The surface this nanobody covers on a histidine triad protein from Mycoplasmatota runs from a helix near the target's N-terminus, across neighboring loops, to a patch of beta strand. Much of it is nonpolar, with scattered polar side chains offering hydrogen bonds. All structures and binding effects here are computed predictions, not laboratory measurements.

Target sequence: MDCIFCKIINNEIPSYKIYENDNVFAFLDIQPASEGHCIVIPKKHFKNFSECDDNYLKEVAIAKKQIVQILKDKLNPQGFNYLSNQEAIAGQSVFHYHEHIIPKYKENEGFILSANKVETKDVKSVYESLK

Starting nanobody: QVQLVESGGGMVQPGGSLRLSCAASGFTVGDNYMSWVRRAPGKGPEWVSYITPFEDTTLYADSVKGRFTISRDNAKNTLYLQMNSLKPEDTALYYCARISISVLSKSYWGQGTQVTVSS

A model of the two together, with the target as the first chain:
């Protein structure tokens, strides 16, 4: 598989591993937004969130909870953001499903949320169209 | 601005050698996962080699092992690919890439340099 995350899981490419079990691997981002910024991935290759098997999704979620506790105990952040991008248009660069855990220490540092709001149909109309 | 400029491609006979260069600006080559990726006519992209910021660990696709060597010169902020024992199958457009594993940065590719191996 031509996937950099698969190579990291298989120890073909080194990483700063912080967590591993039978199904989940996690390692530090080498270009972190904040101290402790890490990446959590299933050990089986799925392109994105939508394609990931339910059992692996559950294992990733449980592992994130455990990793967050490690980060709380060691780094004492004030909060966290969790992010997964799906498709290139949304910022996905590696097509192996992954979850970012991004510790937050101060309000206007690290990962900052922003939105360029666009004009949309009224919410009730959208709701009706989703049925 | 991140910029990657490849050079050193050309025409060569089977068995010949070429050295590709990739001049980088806007970031430090030594601190990033860097890669050579190629695209043969009518085919999708194929990774060729990686070099990592972890003691310059290198990795190669099976099709090029023993023939190609990835390296970098941090003083010149330049990535290289030494290609020996070239085969017609190596004919492709070769790209230098900075591979992003973070949501906060994107992967970057250059324009590519053409390598043509033919009699």
């Amino acid at each position: 598989m031509d996937c950099i995350f698969c190579k990291i899981i298989n120890n073909e490419i080194p990483s700063y591993k912080i967590y591993e079990n039978d199904n989940v691997f996690a390692f530090l981002d080498i270009q972190p937004a904040s101290e402790g910024h890490c990446i959590v991935i299933p050990k089986k290759h799925f392109k994105n969130f939508s394609e990931c098997d339910d059992n692996y999704l559950k294992e990733v979620a449980i592992a994130k909870k455990q990793i967050v506790q490690i980060l709380k105990d060691k780094l004492n952040p004030q909060g966290f953001n969790y992010l997964s991008n799906q498709e290139a248009i949304a910022g996905q660069s590696v097509f192996h499903y992954h979850e970012h855990i991004i510790p937050k220490y101060k309000e206007n540092e690290g990962f900052i949320l922003s939105a360029n709001k666009v004009e949309t149909k009224d919410v009730k109309s959208v709701y009706e169209s989703l049925k | 601005q991140v910029q990657l400029v490849e050079s050193g491609g050309g025409m060569v006979q089977p068995g010949g050698s070429l050295r590709l260069s990739c001049a980088a600006s806007g970031f430090t080559v030594g601190d990033n996962y860097m890669s050579w990726v190629r695209r043969a006519p009518g085919k999708g992209p194929e990774w060729v080699s990686y070099i990592t910021p972890f003691e310059d660990t290198t990795l190669y696709a099976d099709s090029v092992k023993g023939r190609f060597t990835i390296s970098r010169d941090n003083a010149k902020n330049t990535l290289y690919l030494q290609m020996n024992s070239l085969k017609p199958e190596d004919t492709a457009l070769y790209y230098c890439a900075r591979i992003s594993i973070s949501v906060l940065s994107k992967s970057y590719w250059g324009q590519g340099t053409q390598v043509t191996v033919s009699s």

Numbering is sequential along each chain and follows no antibody scheme. Every mutation is in the binder, and each variant is built from and compared with the running best.

## Variant 1: N32Y/F54I

Asn32, in the binder's CDR1 loop, hydrogen bonds to target Gln31, while Phe54 in CDR2 lies against target Pro14, Ser15, Tyr16 and Ile30. If N32Y/F54I is introduced, the predicted verdict for binding is improvement, and both mutations carry forward.

Tyr32 now rests against target Gln31, and Ile54 keeps the ring's partners. Binder Tyr50 gains a hydrogen bond to target Asp2, and Ile101 reaches target Val94. Isoleucine may fit its patch better, but this pair cannot separate the credit.

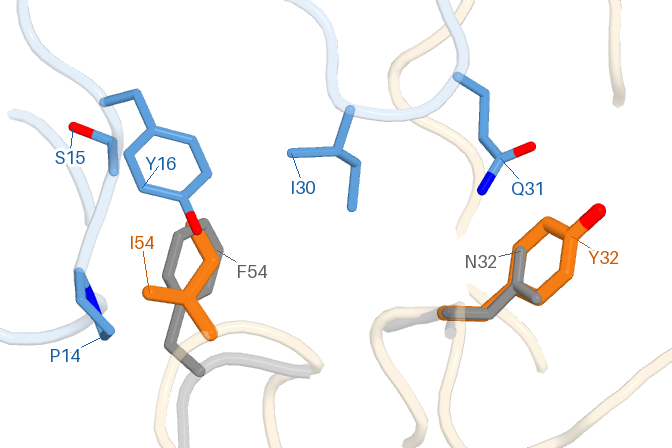
F54I and N32Y, with old side chains in gray, new ones in orange, and target Pro14, Ser15, Tyr16, Ile30 and Gln31 in blue. Each close-up shows one of several predicted models, with close polar atoms joined by dashes; the text counts only contacts that most of the models share.

## Variant 2: D31E/T57V/S102R

The backbone of binder Asp31 hydrogen bonds to target Gln31, and Thr57 touches target Pro14. Ser102 in CDR3 bonds to target Asp29 and the Gln31 backbone. Modelled against the target, this variant shows a large loss in affinity.

No reliable bound arrangement emerges. One possibility is that arginine is too long for serine's small polar site.

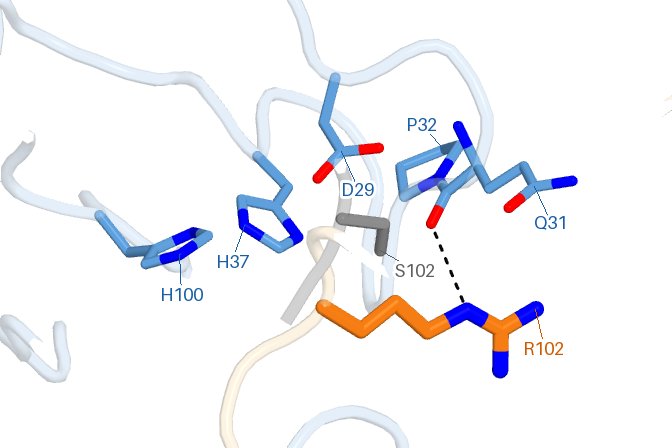
S102R beside target Asp29, Gln31 and His37.

## Variant 3: I54N/T57V

Binder Ile54 covers the target's Pro14 to Tyr16 loop and Ile30, with Thr57 also touching that proline. The variant's predicted grip is far looser than before.

The model cannot place it with confidence. Polar asparagine may be a poor match for this largely nonpolar patch, though T57V could also be responsible.

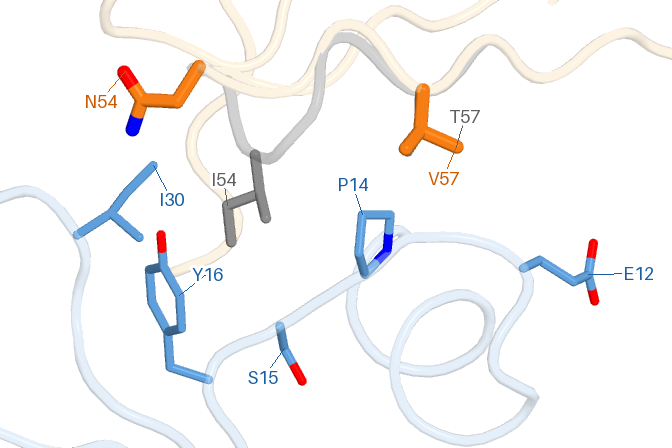
I54N and T57V laid onto the earlier design's pose, near target Pro14, Tyr16 and Ile30.

## Variant 4: Y32N/P53M

Binder Tyr32 leans on target Gln31, and Pro53 on target Ile30. Here's my read on the prediction: probably a loss in affinity.

The binding position is uncertain, so contacts offer no explanation. A long, flexible methionine might disturb the CDR2 turn.

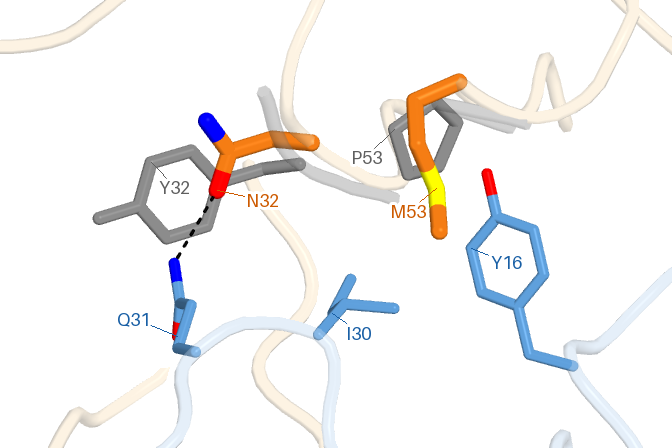
P53M and Y32N with target Tyr16, Ile30 and Gln31.

## Variant 5: Y33I/I54S/T57W

Tyr33 in CDR1 spans target Ile4, Ile13 and Ile30, while binder Ile54 and Thr57 share the loop around target Pro14. If the binder takes on these mutations, its engagement is expected to be severely impaired.

There is no dependable complex to inspect. Shrinking two packing residues while adding a bulky tryptophan plausibly spoils the fit.

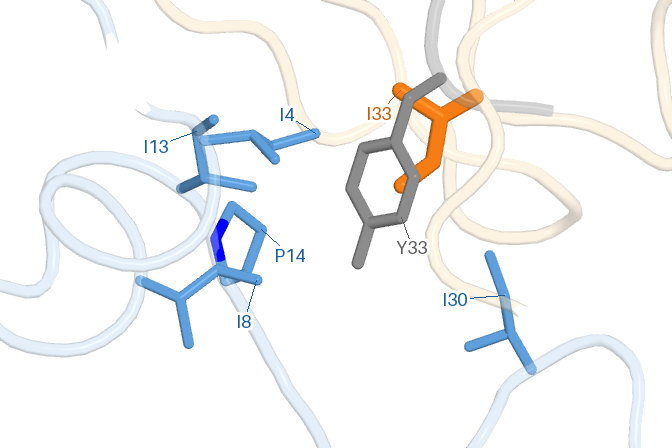
Y33I among target Ile4, Ile8, Ile13 and Ile30.

## Variant 6: Y50L

Tyr50 in CDR2 hydrogen bonds to target Asp2 and touches target Lys7 and Ile13. With Y50L, the computed verdict is improved binding, making this the running best.

Leu50 meets target Met1 instead, as does framework Trp47, which stops packing against target Asp2 and Lys7. Binder Tyr32 gains a hydrogen bond to target Gln31 and Glu55 reaches target Pro14, although Tyr33 leaves target Ile4. The smaller side chain may let the interface settle in a way that outweighs the lost bond.

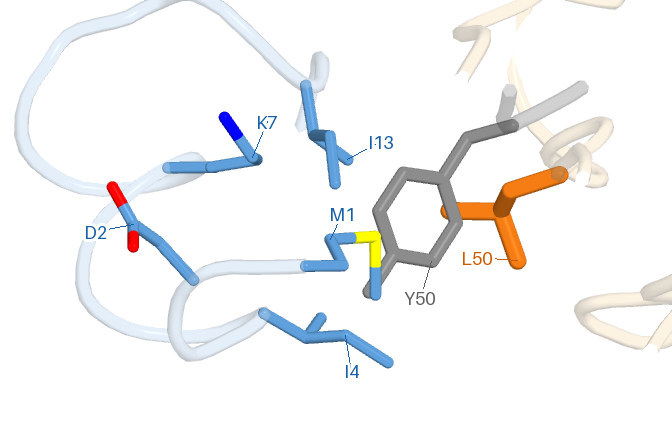
Y50L with target Met1, Asp2, Lys7 and Ile13.

## Variant 7: L50Y/I54F/S107N

Binder Leu50 touches target Met1, Ile54 covers the target's Pro14 loop, and Ser107 in CDR3 has no consistent partner. Against the target, the variant shows a large predicted loss in affinity.

Asn107 hydrogen bonds to the backbone of target Ser93, but contacts with target Met1 and Val94 disappear. Restoring both aromatic rings probably costs more than the new bond returns.

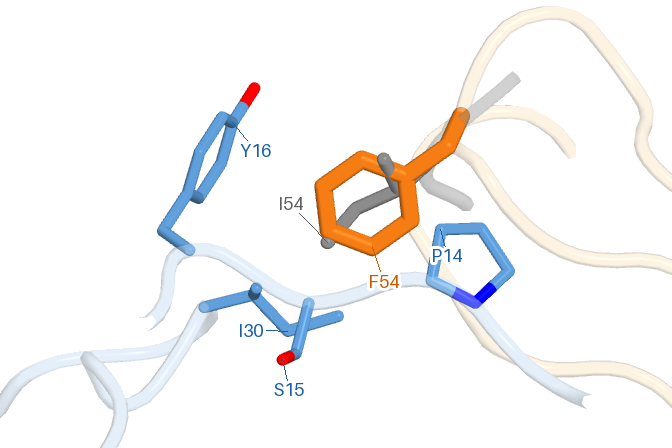
I54F against target Pro14, Ser15, Tyr16 and Ile30.

## Variant 8: Y32L/L59V

Binder Tyr32 both touches and hydrogen bonds to target Gln31, and Leu59 in CDR2 sits on target Lys7 and Ile13. This variant's modelled grip is looser than before.

Both replacements keep their packing partners, but target Gln31 loses its bonds to binder positions 31 and 32, and Leu50 shifts from target Met1 to Ile13. Either the lost bonds or valine's shorter reach could matter.

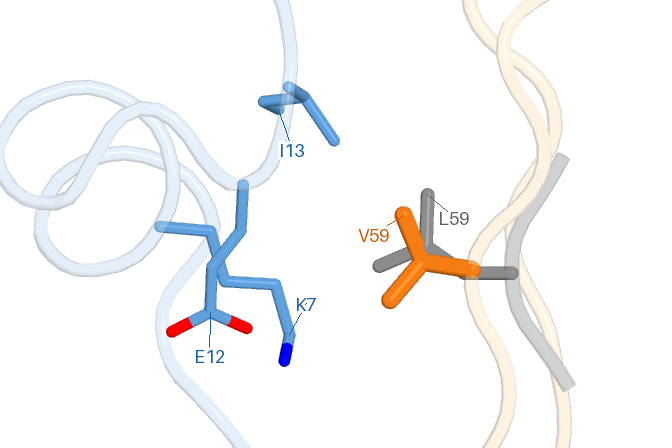
L59V beside target Lys7, Glu12 and Ile13.

## Variant 9: I54F/V103I

Binder Ile54 lies on the target's Pro14 loop, and Val103 in CDR3 meets target strand residues Leu83 and His100. My read on the model: probably a loss in affinity.

Ile103 adds target His37 and Phe111, and Phe54 keeps the same partners. However, binder Leu50 leaves target Met1 and Glu55 leaves target Pro14, suggesting that the ring displaces CDR2.

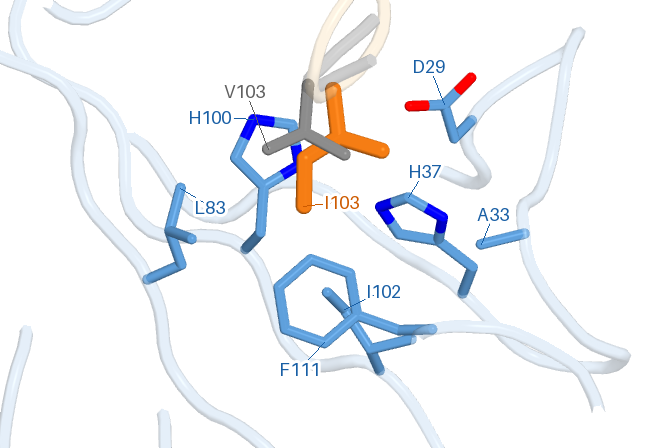
V103I among target His37, Leu83, His100 and Phe111.

## Variant 10: Y33G/L59V

Binder Tyr33 bridges target Ile13 and Ile30, and Leu59 contacts target Lys7 and Ile13. With both mutations, engagement is predicted to be greatly impaired.

Val59 retains its partners, but Gly33 makes no lasting contact, and the binder lets go of target Met1. Removing the ring probably leaves a hole at the nonpolar center of the interface, although L59V may contribute.

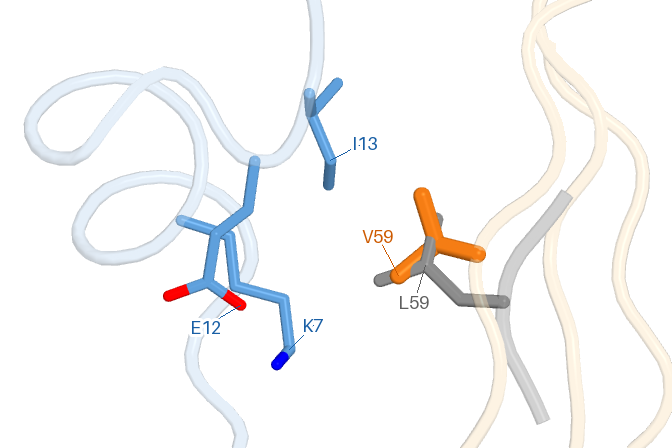
L59V with target Lys7, Glu12 and Ile13.

## Variant 11: Y32N

This mutation replaces only Tyr32, which lies against target Gln31 and hydrogen bonds to it. The predicted verdict for binding is essentially no change, so tyrosine stays.

Asn32 only grazes that glutamine, implying that the contact is worth little. In hindsight, this points toward F54I in variant 1 and P53M in variant 4 as the influential mutations.

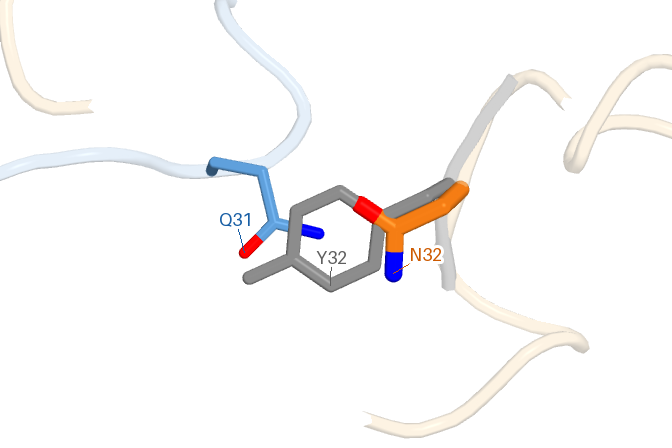
Y32N next to target Gln31.

## Variant 12: D31L

Asp31 in CDR1 hydrogen bonds to target Gln31 through its backbone. Modelled against the target, D31L shows no real change in affinity and is not kept.

Leu31 makes the same bond. Because the main chain supplies it, even exchanging a charged side chain for a greasy one seems to matter little.

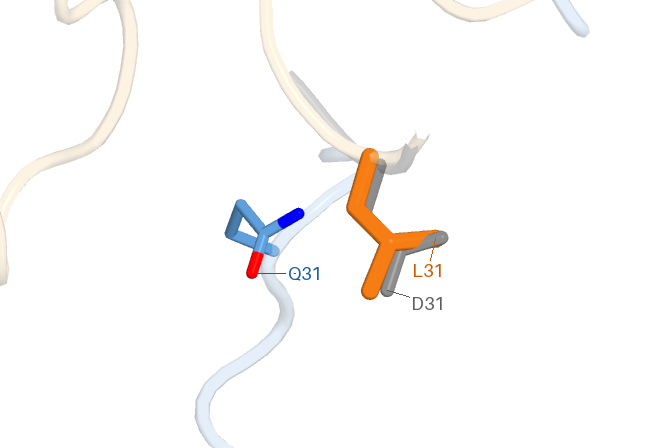
D31L next to target Gln31.

## Variant 13: V103I

Binder Val103, resting on target Leu83 and His100, now changes alone. The variant's predicted grip is tighter than before, and it becomes the running best.

Ile103 keeps both partners and reaches target Phe111, so its extra carbon probably fills spare room in the pocket. This also implicates I54F in the loss seen with variant 9.

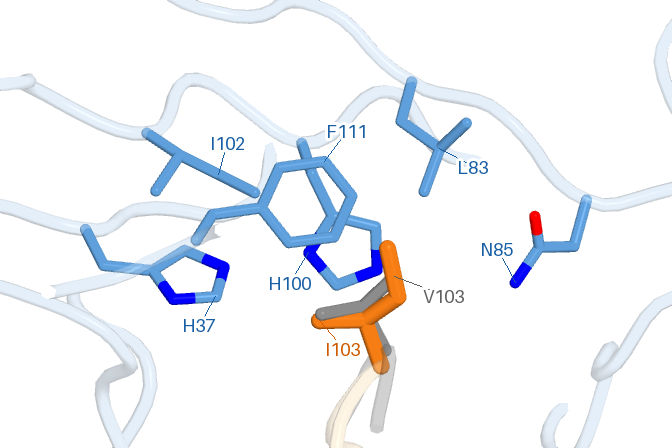
V103I with target Leu83, His100 and Phe111.

## Variant 14: V29I

Val29 in CDR1 has no stable contact with the target. My read on the computed result: probably no real difference in affinity, and valine stays.

Ile29 finds no partner either. The substitution that helped at position 103 apparently has no target pocket to fill here.

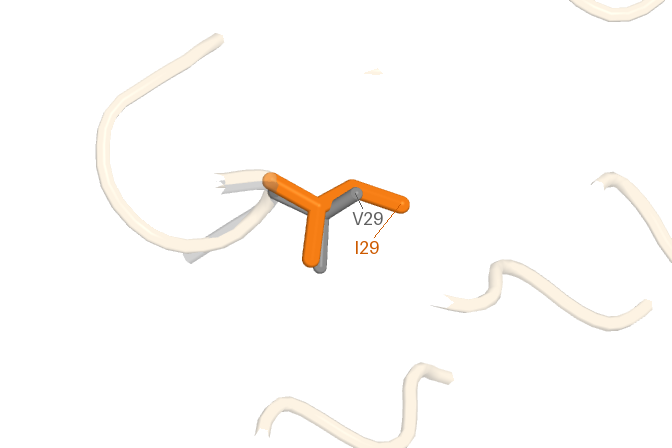
V29I, with no target residue close enough to draw.

## Variant 15: T52V/P53V/L104G

In CDR2, Thr52 touches target Ile13 and Pro53 touches target Ile30, while Leu104 in CDR3 meets target Ala33. If the binder takes on all three mutations, its engagement is expected to be enhanced, and they carry forward.

Val52 spans target Ile13 and Pro14, Val53 holds target Ile30, and Gly104 falls out of contact. Binder Ser100 gains a hydrogen bond to target Ser93, and Ile101 trades target Phe5 for Ile30. A greasier CDR2 or a more flexible CDR3 could explain the gain, but neither is tested alone.

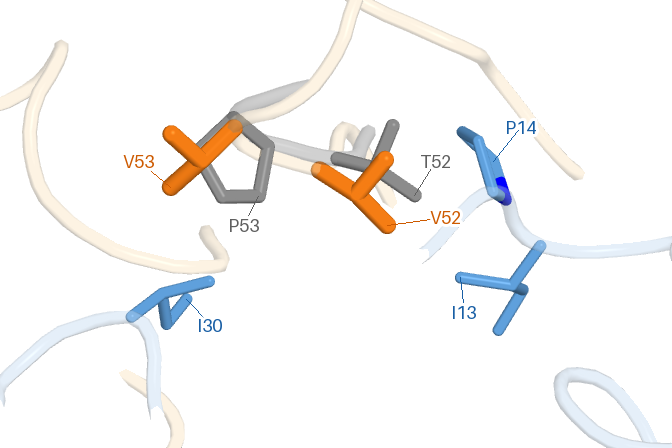
T52V and P53V against target Ile13, Pro14 and Ile30.

## Variant 16: L50Y/I54V/I103V

Binder Leu50 contacts target Met1, Ile54 covers target Pro14 to Tyr16, and Ile103 now nestles among target His37, Leu83, His100 and Phe111. The computed verdict on this trio is severely impaired binding.

No trustworthy placement results. Trimming two well-fitted isoleucines while restoring the bulky tyrosine may unsettle both CDR2 and CDR3.

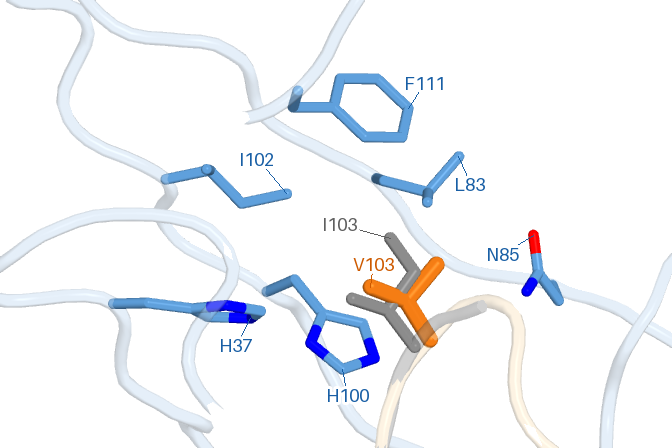
I103V among target His37, Leu83, His100 and Phe111.

## Variant 17: L50Y/I103V/S105H

Binder Leu50 and Ile103 again start on target Met1 and the Leu83 pocket, while Ser105 in CDR3 has no regular partner. Against the target, the variant shows a large predicted loss in affinity.

Tyr50 bonds to target Asp2 and His105 touches target Gln31, but Val103 loses target Phe111 and Ser100 loses a bond to target Ser93. The two reversions are likely causes, since each undoes a mutation that helped alone.

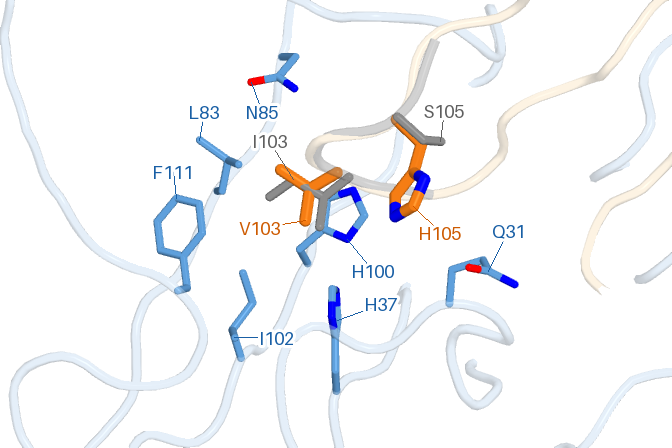
I103V and S105H with target Gln31, Leu83, His100 and Phe111.

## Variant 18: S102Y

Ser102 in CDR3 hydrogen bonds to target Asp29. The S102Y variant's modelled grip is looser than before, so serine stays.

Tyr102 lies against target Ile30 and Gln31 and gives up the bond. Its hydroxyl probably sits too far from the backbone to take over serine's job.

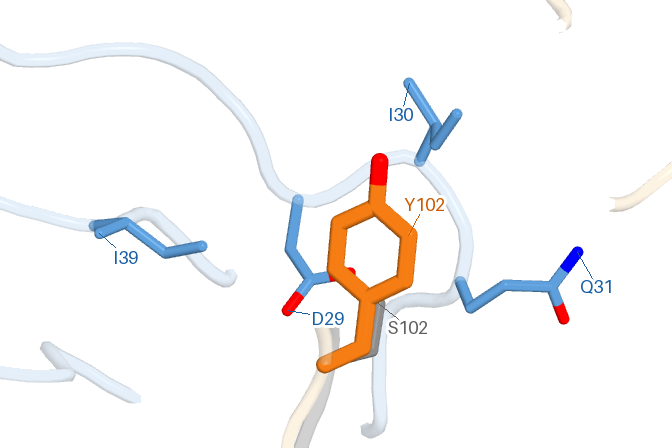
S102Y near target Asp29, Ile30, Gln31 and Ile39.

## What this target wants

The best design overall is variant 15, which carries N32Y/Y50L/T52V/P53V/F54I/V103I/L104G and is predicted to bind far better than the starting nanobody.

Final sequence: QVQLVESGGGMVQPGGSLRLSCAASGFTVGDYYMSWVRRAPGKGPEWVSLIVVIEDTTLYADSVKGRFTISRDNAKNTLYLQMNSLKPEDTALYYCARISISIGSKSYWGQGTQVTVSS

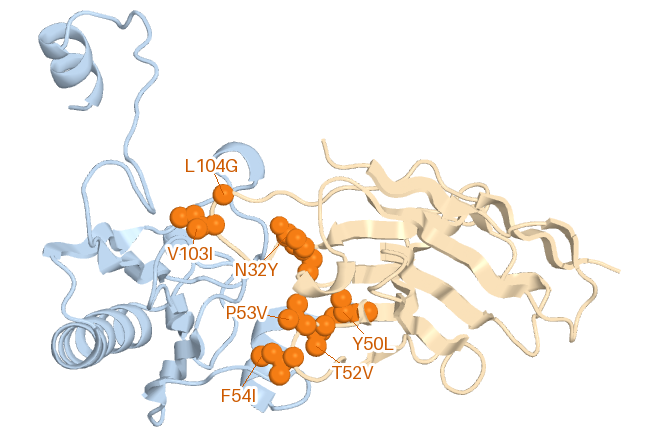
The final complex, with the target in pale blue, the binder in pale orange and side chains that differ from the start as orange spheres.

The predictions favor medium-sized aliphatic side chains across much of this surface. The clearest cases are binder Leu50 beside target Met1, Ile54 on the target's Pro14 loop, and Ile103 in the pocket lined by target His37, Leu83, His100 and Phe111. Binder Val52, Val53 and Gly104 are supported only as a group.

They also favor keeping binder Tyr33 over the target's isoleucine cluster and Leu59 beside it, though both change only alongside other mutations. Binder position 102 appears to need a small hydrogen bond donor for target Asp29, whereas positions 29, 31 and 32 tolerate the single swaps tried.

The binder changes to avoid, by these predictions, are aromatic rings at 50 and 54, bulk at 102, a shorter side chain at 103, and probably polar residues at 54 or methionine at 53. On this surface, a new hydrogen bond does not appear to make up for a poorer fit.